Researcher: The target is an FABP-like protein from Anthophila, with this sequence: MVQFEGKFQFVSQNNFEEFAKVLGDQNLVNTVLQPRPSFELSKNGDEWTFTSSSGDNTYTKTFKMNVPFEETLPSLPDRKFQTVTSIEGNTFKTETQVNDSLKVTRLYEFSDNELLVHISTNKSDVKATRVYKRV

The starting nanobody, numbered sequentially along its chain, is: QVQLVESGGGLVQAGGSLRLSCGASGTTSSFDLMGWYRQASGKQRELVASISDSGSTNYADSVKGRFTISRDNAKNTVYLQMNSLKPEDTAVYYCKAVFYVFEFFVNYWGQGTQVTVSS

Folding the sequences together gives this model.
Amino acid sequence: MVQFEGKFQFVSQNNFEEFAKVLGDQNLVNTVLQPRPSFELSKNGDEWTFTSSSGDNTYTKTFKMNVPFEETLPSLPDRKFQTVTSIEGNTFKTETQVNDSLKVTRLYEFSDNELLVHISTNKSDVKATRVYKRV
Amino acid sequence: QVQLVESGGGLVQAGGSLRLSCGASGTTSSFDLMGWYRQASGKQRELVASISDSGSTNYADSVKGRFTISRDNAKNTVYLQMNSLKPEDTAVYYCKAVFYVFEFFVNYWGQGTQVTVSS
């Protein structure tokens, strides 16, 4: 059984600029060139807490598996996207419904020493990856 | 396009008070984090105070007890009430607003407003 809880520090990423271009969001394209935040994941009962920080910036979100929550994008004001996370083995699967025809999938693959994130969409074969180390 | 505009700066005598405001346009979504930074002449920009969309606050030690940050999520506006002002509070004050999007922080900055505290 792998431990999901922990602190994770960014190591590297691949192909995020090309993935962002597939989504057609120039603000996202610009953003993926910026430094990557660390994050912490913890659990209390059935409630998960995700905390991310980078310098003075901080973000905390509490969620439950299989329970939808809303996300927003600054380039698409007045739109809220439904996001759901589920557990499959050693993997969190997070799916965000951007519109009726566009879904973004994030697969968080946990191991003893690292976390691999695979990002894909139903609109293209282009994929992006991100690597974190457990600290 | 998101734009932040500060107001409320000016000249005030030591011991006085000012209230800064920063309004956002170009989005109706609430920011995940808003805050105030300041930069005195010849110095690095430093955090003064920040406030999350849930109301959690953080203050620089130098302003605790004198400054109060607050926000109105419906208006996408952040405020800084500055009491018991000192000459060392003299600086350009910048508004900052942040979205957290797909594990990225997207930062927006205002143009700044001058606060001058005379002895």
């Amino acid at each position: 059984m792998v431990q999901f809880e922990g602190k994770f520090q960014f190591v590297s990423q691949n192909n995020f600029e090309e993935f962002a271009k597939v989504l057609g969001d120039q603000n996202l394209v610009n953003t993926v060139l910026q430094p990557r935040p660390s994050f912490e994941l913890s659990k209390n009962g059935d409630e998960w807490t995700f905390t991310s920080s980078s310098g003075d910036n901080t973000y905390t979100k509490t969620f439950k598996m299989n329970v939808p929550f809303e996300e927003t994008l600054p380039s698409l004001p007045d739109r809220k996207f439904q996001t759901v996370t589920s557990i499959e083995g050693n993997t969190f699967k997070t799916e965000t419904q951007v519109n009726d025809s566009l879904k973004v999938t994030r697969l968080y693959e946990f191991s003893d020493n690292e976390l691999l994130v695979h990002i894909s969409t139903n609109k293209s074969d282009v994929k992006a990856t991100r690597v974190y180390k457990r600290v | 396009q998101v734009q932040l505009v500060e107001s409320g700066g000016g000249l005030v005598q030591a011991g006085g008070s000012l209230r800064l405001s920063c309004g956002a346009s170009g989005t109706t979504s609430s920011f995940d984090l808003m805050g105030w930074y300041r930069q005195a002449s010849g110095k690095q920009r430093e955090l003064v105070a920040s406030i999350s969309d849930s109301g959690s606050t953080n203050y620089a030690d130098s302003v605790k007890g004198r400054f109060t940050i607050s926000r109105d999520n419906a208006k996408n506006t952040v405020y800084l009430q500055m009491n018991s002002l000192k000459p060392e509070d003299t600086a350009v004050y910048y508004c900052k607003a942040v979205f957290y999007v797909f594990e990225f922080f997207v930062n927006y900055w205002g143009q700044g407003t001058q606060v001058t505290v005379s002895s």

Modeller: All structures and binding effects here are computed predictions, not measurements.

Researcher: The first design combines T28S and F105W. The binder's Thr28, in CDR1, hydrogen-bonds to target Asp78, while Phe105, in CDR3, lies against target Pro37, Ser52 to Ser54 and Asn57 to Tyr59. Briefly, how does binding change?

Modeller: Predicted binding erodes badly, and no reliable pose emerges. Serine could keep the hydrogen bond, whereas tryptophan may be too bulky, but this design cannot separate the two.

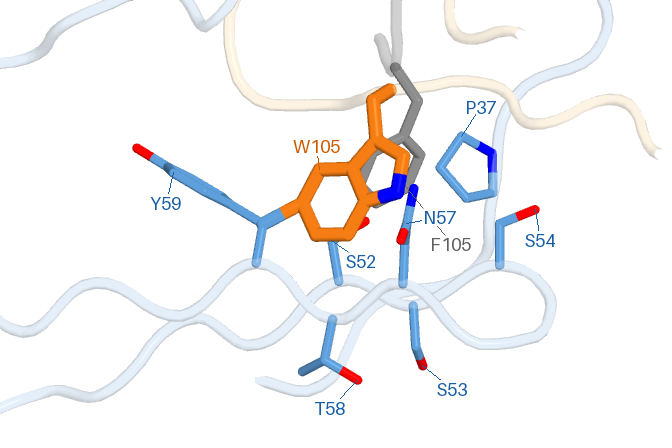
F105W near target Pro37, Ser52 and Tyr59, with the old side chain gray, the new one orange and target residues blue. Throughout, dashed lines are the polar contacts of just the one model drawn; the text follows the consensus of the predictions, so the two can differ.

Researcher: Next are F104L and V106I in CDR3. Phe104 touches the target's Phe16, Thr31, Val32, Arg36 and Arg130, and Val106 touches Thr31. Would this be a better or worse design to order?

Modeller: Better; predicted binding improves, so it becomes the parent sequence. Leu104 keeps those partners except Val32, and Ile106 adds target Asn27 and Pro74. Leucine may fit more easily while isoleucine fills spare room, though neither can be credited alone.

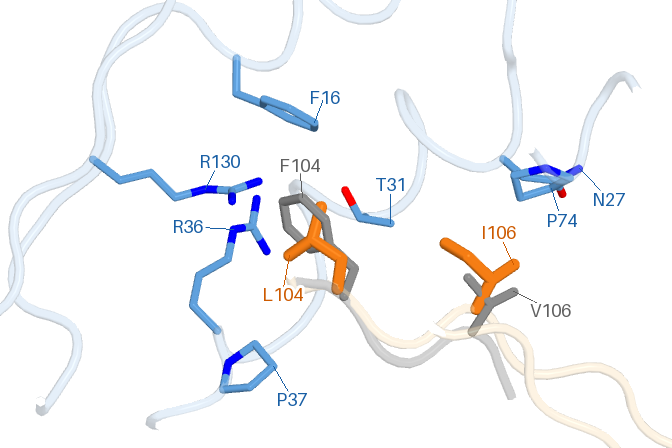
F104L and V106I with target Phe16, Asn27, Thr31, Pro74 and Arg130.

Researcher: Phe99, in CDR3, only grazes target Thr72 and Pro77. Would F99H help or hurt?

Modeller: It is predicted to help, and joins F104L and V106I in the parent sequence. His99 just brushes target Thr72 and Pro74, so contacts don't explain the gain. A more polar ring may suit this peripheral spot.

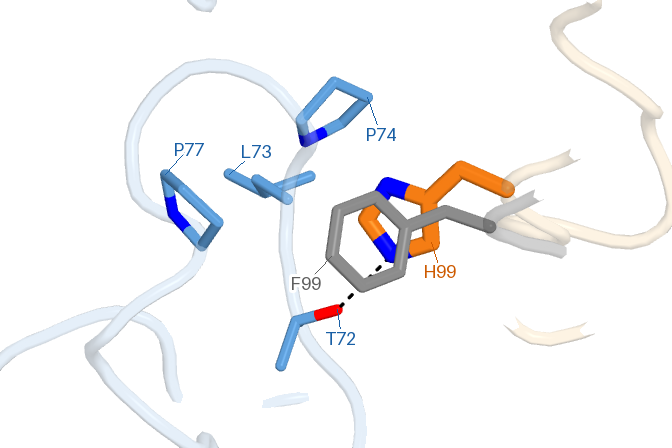
F99H beside target Thr72, Pro74 and Pro77.

Researcher: Phe102, in CDR3, rests against the target's Leu28, Leu73, Val104 and Arg106, with a backbone hydrogen bond to Arg130. What does F102N do?

Modeller: It greatly weakens predicted binding. The nanobody sits differently, and Asn102 makes only glancing contact with target Arg36 and Arg106. A small amide probably cannot replace a ring in that largely hydrophobic patch.

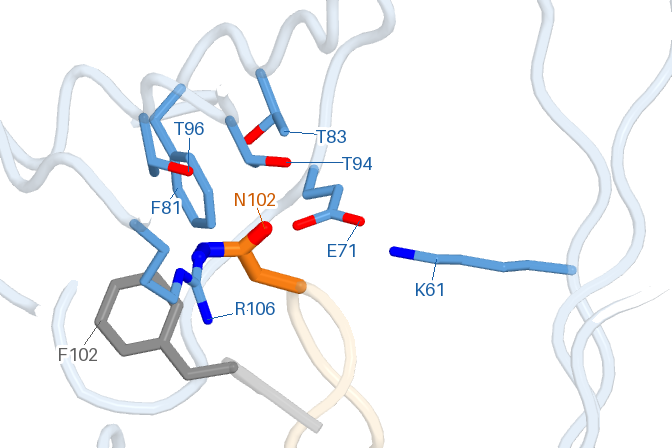
F102N with target Lys61, Glu71, Thr96 and Arg106.

Researcher: Leu33, in CDR1, contacts target Asn57 and Tyr59. I need something at least as good as the parent sequence. Does L33I clear that bar?

Modeller: Yes, it roughly matches it in the predictions, though the parent sequence keeps leucine. Ile33 holds on to target Tyr59 and loses Asn57, suggesting that a similarly sized aliphatic group is enough.

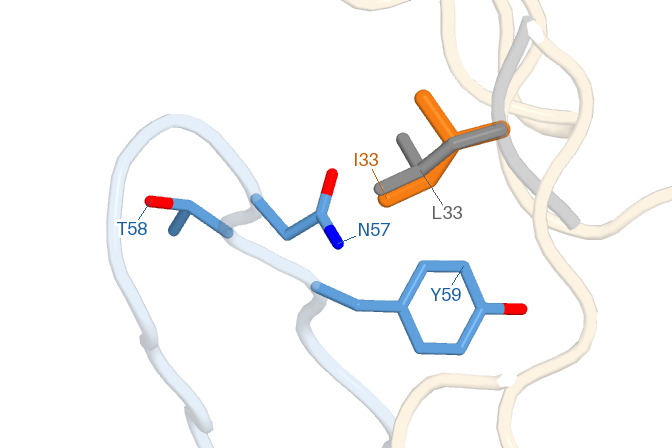
L33I beside target Asn57, Thr58 and Tyr59.

Researcher: The binder's Phe105 covers target Pro37, Ser52 to Ser54, Asn57 and Tyr59. How does F105L affect the thermodynamic favourability of binding?

Modeller: It is expected to drop steeply, and the complex has no dependable arrangement. Leucine is still hydrophobic, but probably lacks the flat face needed to cover these strands.

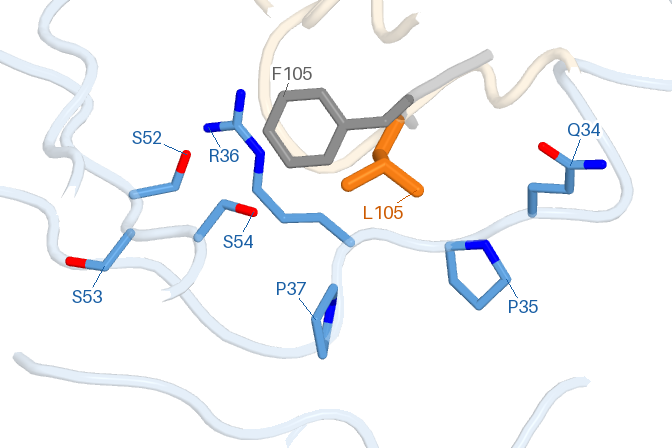
F105L near target Pro37, Ser52, Ser53 and Ser54.

Researcher: The binder's Leu104 sits among target Phe16, Thr31, Arg36 and Arg130. How does L104D change things?

Modeller: It severely erodes predicted binding, leaving the nanobody's placement uncertain. Although arginines are nearby, burying a carboxylate beside target Phe16 likely costs more than any salt bridge could repay.

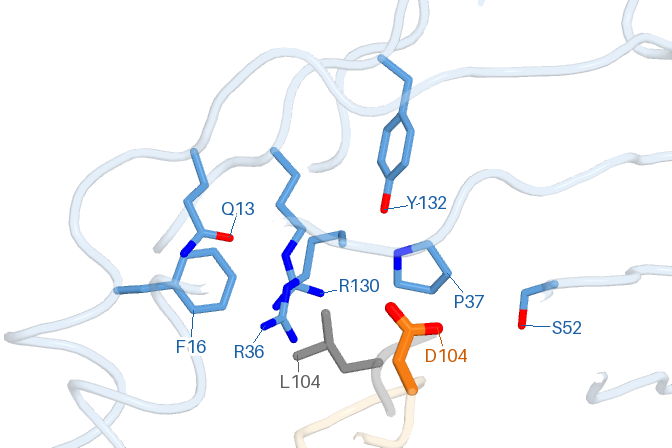
L104D with target Phe16, Arg36 and Arg130.

Researcher: The binder's Ile106 meets target Asn27, Thr31 and Pro74. If I order I106P, should I expect better or worse binding than the parent sequence?

Modeller: Much worse, by prediction, with no trustworthy pose. Proline has less reach, lacks a backbone NH and restricts the chain, so it may distort CDR3.

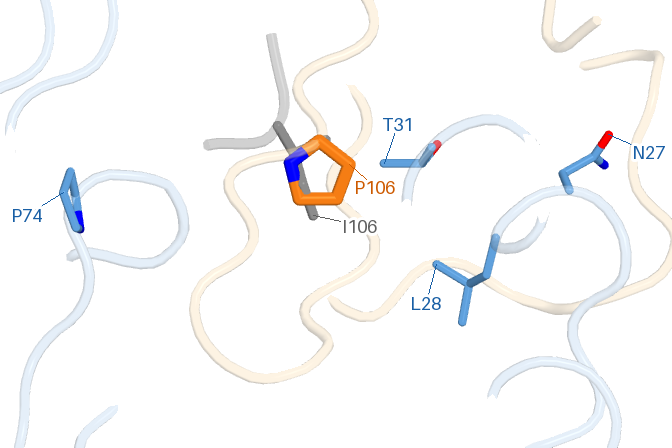
I106P with target Asn27, Leu28, Thr31 and Pro74.

Researcher: Ser29, in CDR1, touches target Pro77, and Val101, in CDR3, touches Pro74. Would S29R with V101K help or hurt?

Modeller: The pair is predicted to hurt considerably, and no convincing complex forms. Long, charged side chains may sit poorly against this proline-rich target loop, but either substitution could be responsible.

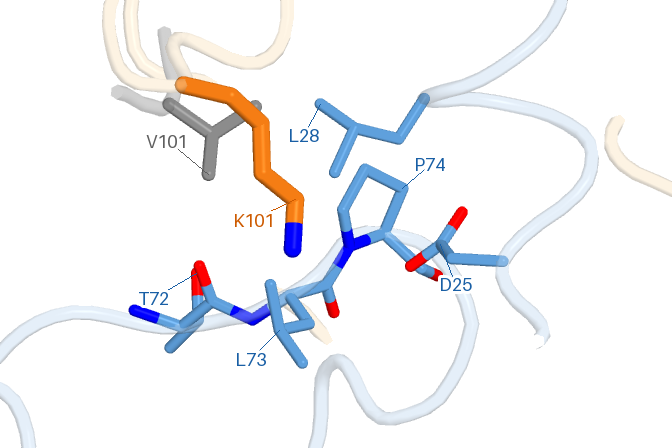
V101K, laid onto the parent sequence's pose, near target Leu28, Leu73 and Pro74.

Researcher: What does F105W do alone, given that the binder's Phe105 lies on target Pro37, Ser52 to Ser54, Asn57 and Tyr59?

Modeller: It sharply weakens predicted binding, again without a credible pose. It could therefore account for the first design's loss without T28S. Since leucine also fares badly, the site seems to need a phenyl ring's particular size and shape.

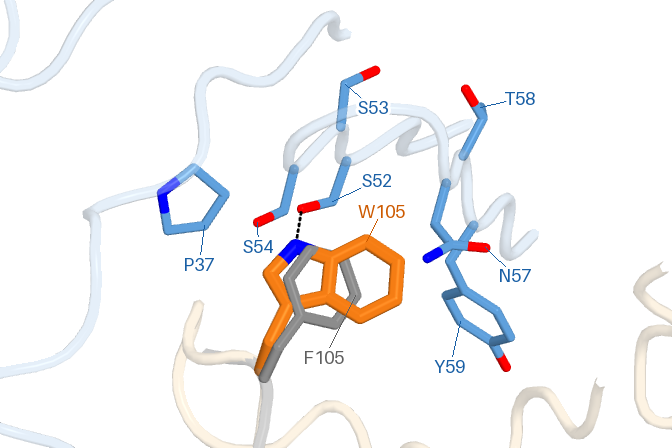
F105W with target Pro37, Ser52, Asn57 and Tyr59.

Researcher: Back at the binder's Leu33, which lies against target Asn57 and Tyr59, does L33F at least equal the parent sequence?

Modeller: No, the prediction falls far short. Phe33 only skims target Asp56 and Thr58, and the binder's framework Leu47 loses contact with Asp56. Isoleucine is tolerated, so the ring's bulk probably disturbs the fit along this edge.

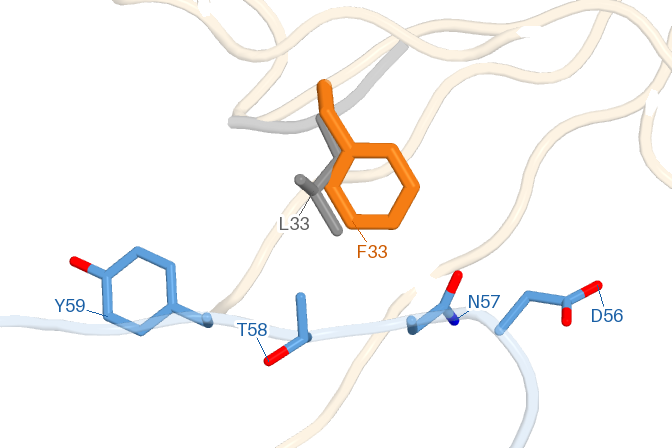
L33F beside target Asp56, Asn57, Thr58 and Tyr59.

Researcher: Lys96, at the base of CDR3, hydrogen-bonds to target Asn57. Is binding more or less energetically favourable with K96F?

Modeller: Far less, as modelled, and the binding mode is unresolved. Phenylalanine's side chain cannot donate that hydrogen bond, and its rigid ring may crowd the loop's base.

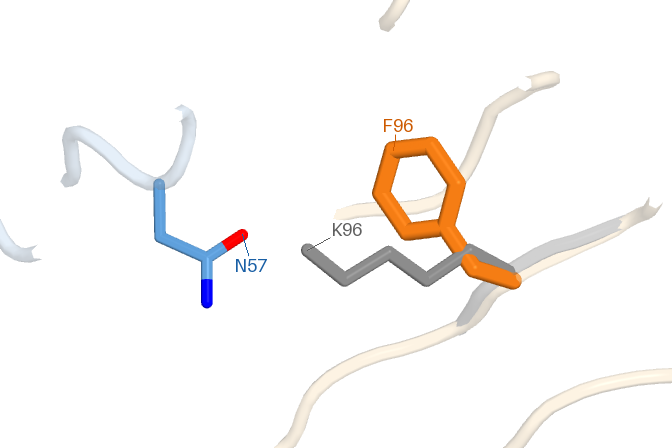
K96F, laid onto the parent sequence's pose, beside target Asn57.

Researcher: Now F102L with N107D, both in CDR3. Phe102 contacts the target's Leu28, Leu73, Val104, Arg106 and Arg130, while Asn107 hydrogen-bonds to target Asn57. What is the effect, in brief?

Modeller: Predicted binding erodes heavily. Asp107 keeps the hydrogen bond, but Leu102 retains only target Leu28, and its backbone bonds to Arg36 instead of Arg130. The binder's Val101 gains target Leu73 and Glu103 bonds to Tyr132, yet Leu104 loses target Phe16 and Arg130, and Ile106 loses Asn27. Leucine may underfill the site and let the loop shift, although aspartate's new charge could also contribute.

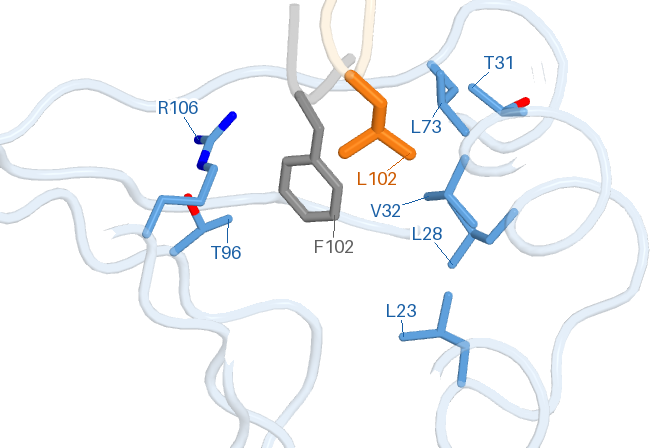
F102L with target Leu28, Leu73, Thr96 and Arg106.

Researcher: Asp32 in CDR1 and Asp53 in CDR2 each lean on target Tyr59 and hydrogen-bond to it. Is D32I with D53I a better or worse choice than the parent sequence?

Modeller: Far worse for predicted binding, with no clear placement on the target. Isoleucine side chains cannot accept hydrogen bonds, and extra hydrophobic surface apparently doesn't compensate. Which aspartate matters more is unknown.

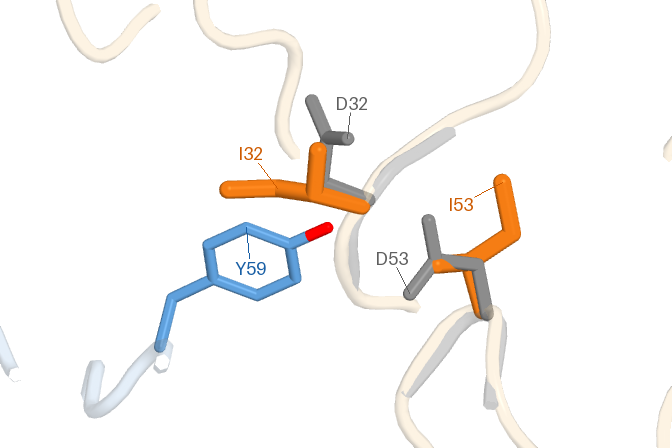
D32I and D53I, laid onto the parent sequence's pose, beside target Tyr59.

Researcher: Would F102H with I106T help or hurt? The binder's Phe102 nestles against target Leu28, Leu73, Val104 and Arg106, and its Ile106 against target Asn27, Thr31 and Pro74.

Modeller: They are expected to hurt a great deal, and no pose is reliable. Both put polar groups where hydrophobic side chains make contact, which may weaken the packing, though their shares can't be separated.

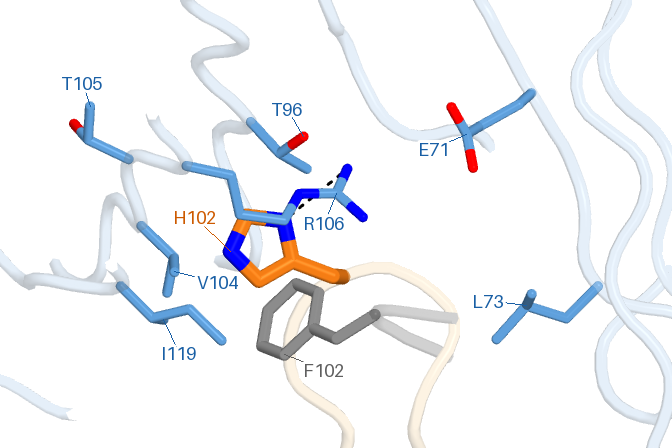
F102H with target Glu71, Leu73, Val104 and Arg106.

Researcher: Which design is best overall?

Modeller: The one carrying F99H, F104L and V106I. It is predicted to bind far better than the starting nanobody, with moderate confidence in its interface: QVQLVESGGGLVQAGGSLRLSCGASGTTSSFDLMGWYRQASGKQRELVASISDSGSTNYADSVKGRFTISRDNAKNTVYLQMNSLKPEDTAVYYCKAVHYVFELFINYWGQGTQVTVSS

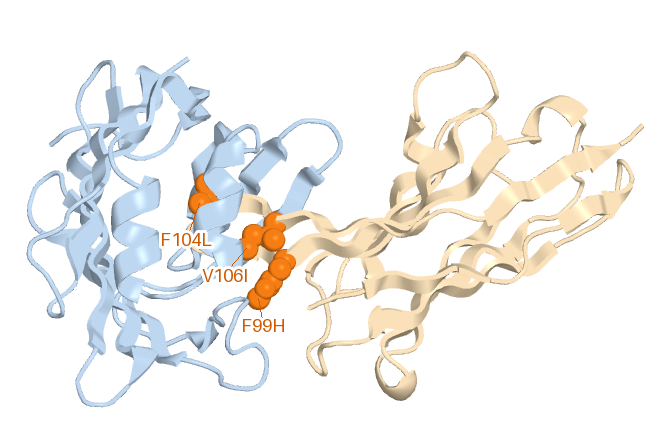
The final complex, with the target pale blue, the binder pale orange and side chains that differ from the start as orange spheres.

Researcher: What does this target want from a binder?

Modeller: The predictions favor a closely fitted, mostly hydrophobic CDR3. That means phenylalanine at 102 against target Leu28 and Leu73, phenylalanine at 105 across the strands bearing Ser52 and Tyr59, leucine at 104 beside Phe16, and isoleucine at 106 between Thr31 and Pro74. Histidine is preferred to phenylalanine at the peripheral position 99, and either leucine or isoleucine serves at 33.

They also favor keeping the polar contacts, with the binder's Lys96 bonded to target Asn57 and its Asp32 and Asp53 to Tyr59. The binder's Glu103 forms salt bridges with target Arg106 and Arg130, and Tyr100 bonds to Ser52, though neither position is varied here.

The changes they disfavor are asparagine at 102, aspartate at 104, leucine or tryptophan at 105, proline at 106, phenylalanine at 33 or 96, and long positive side chains at 29 and 101 together.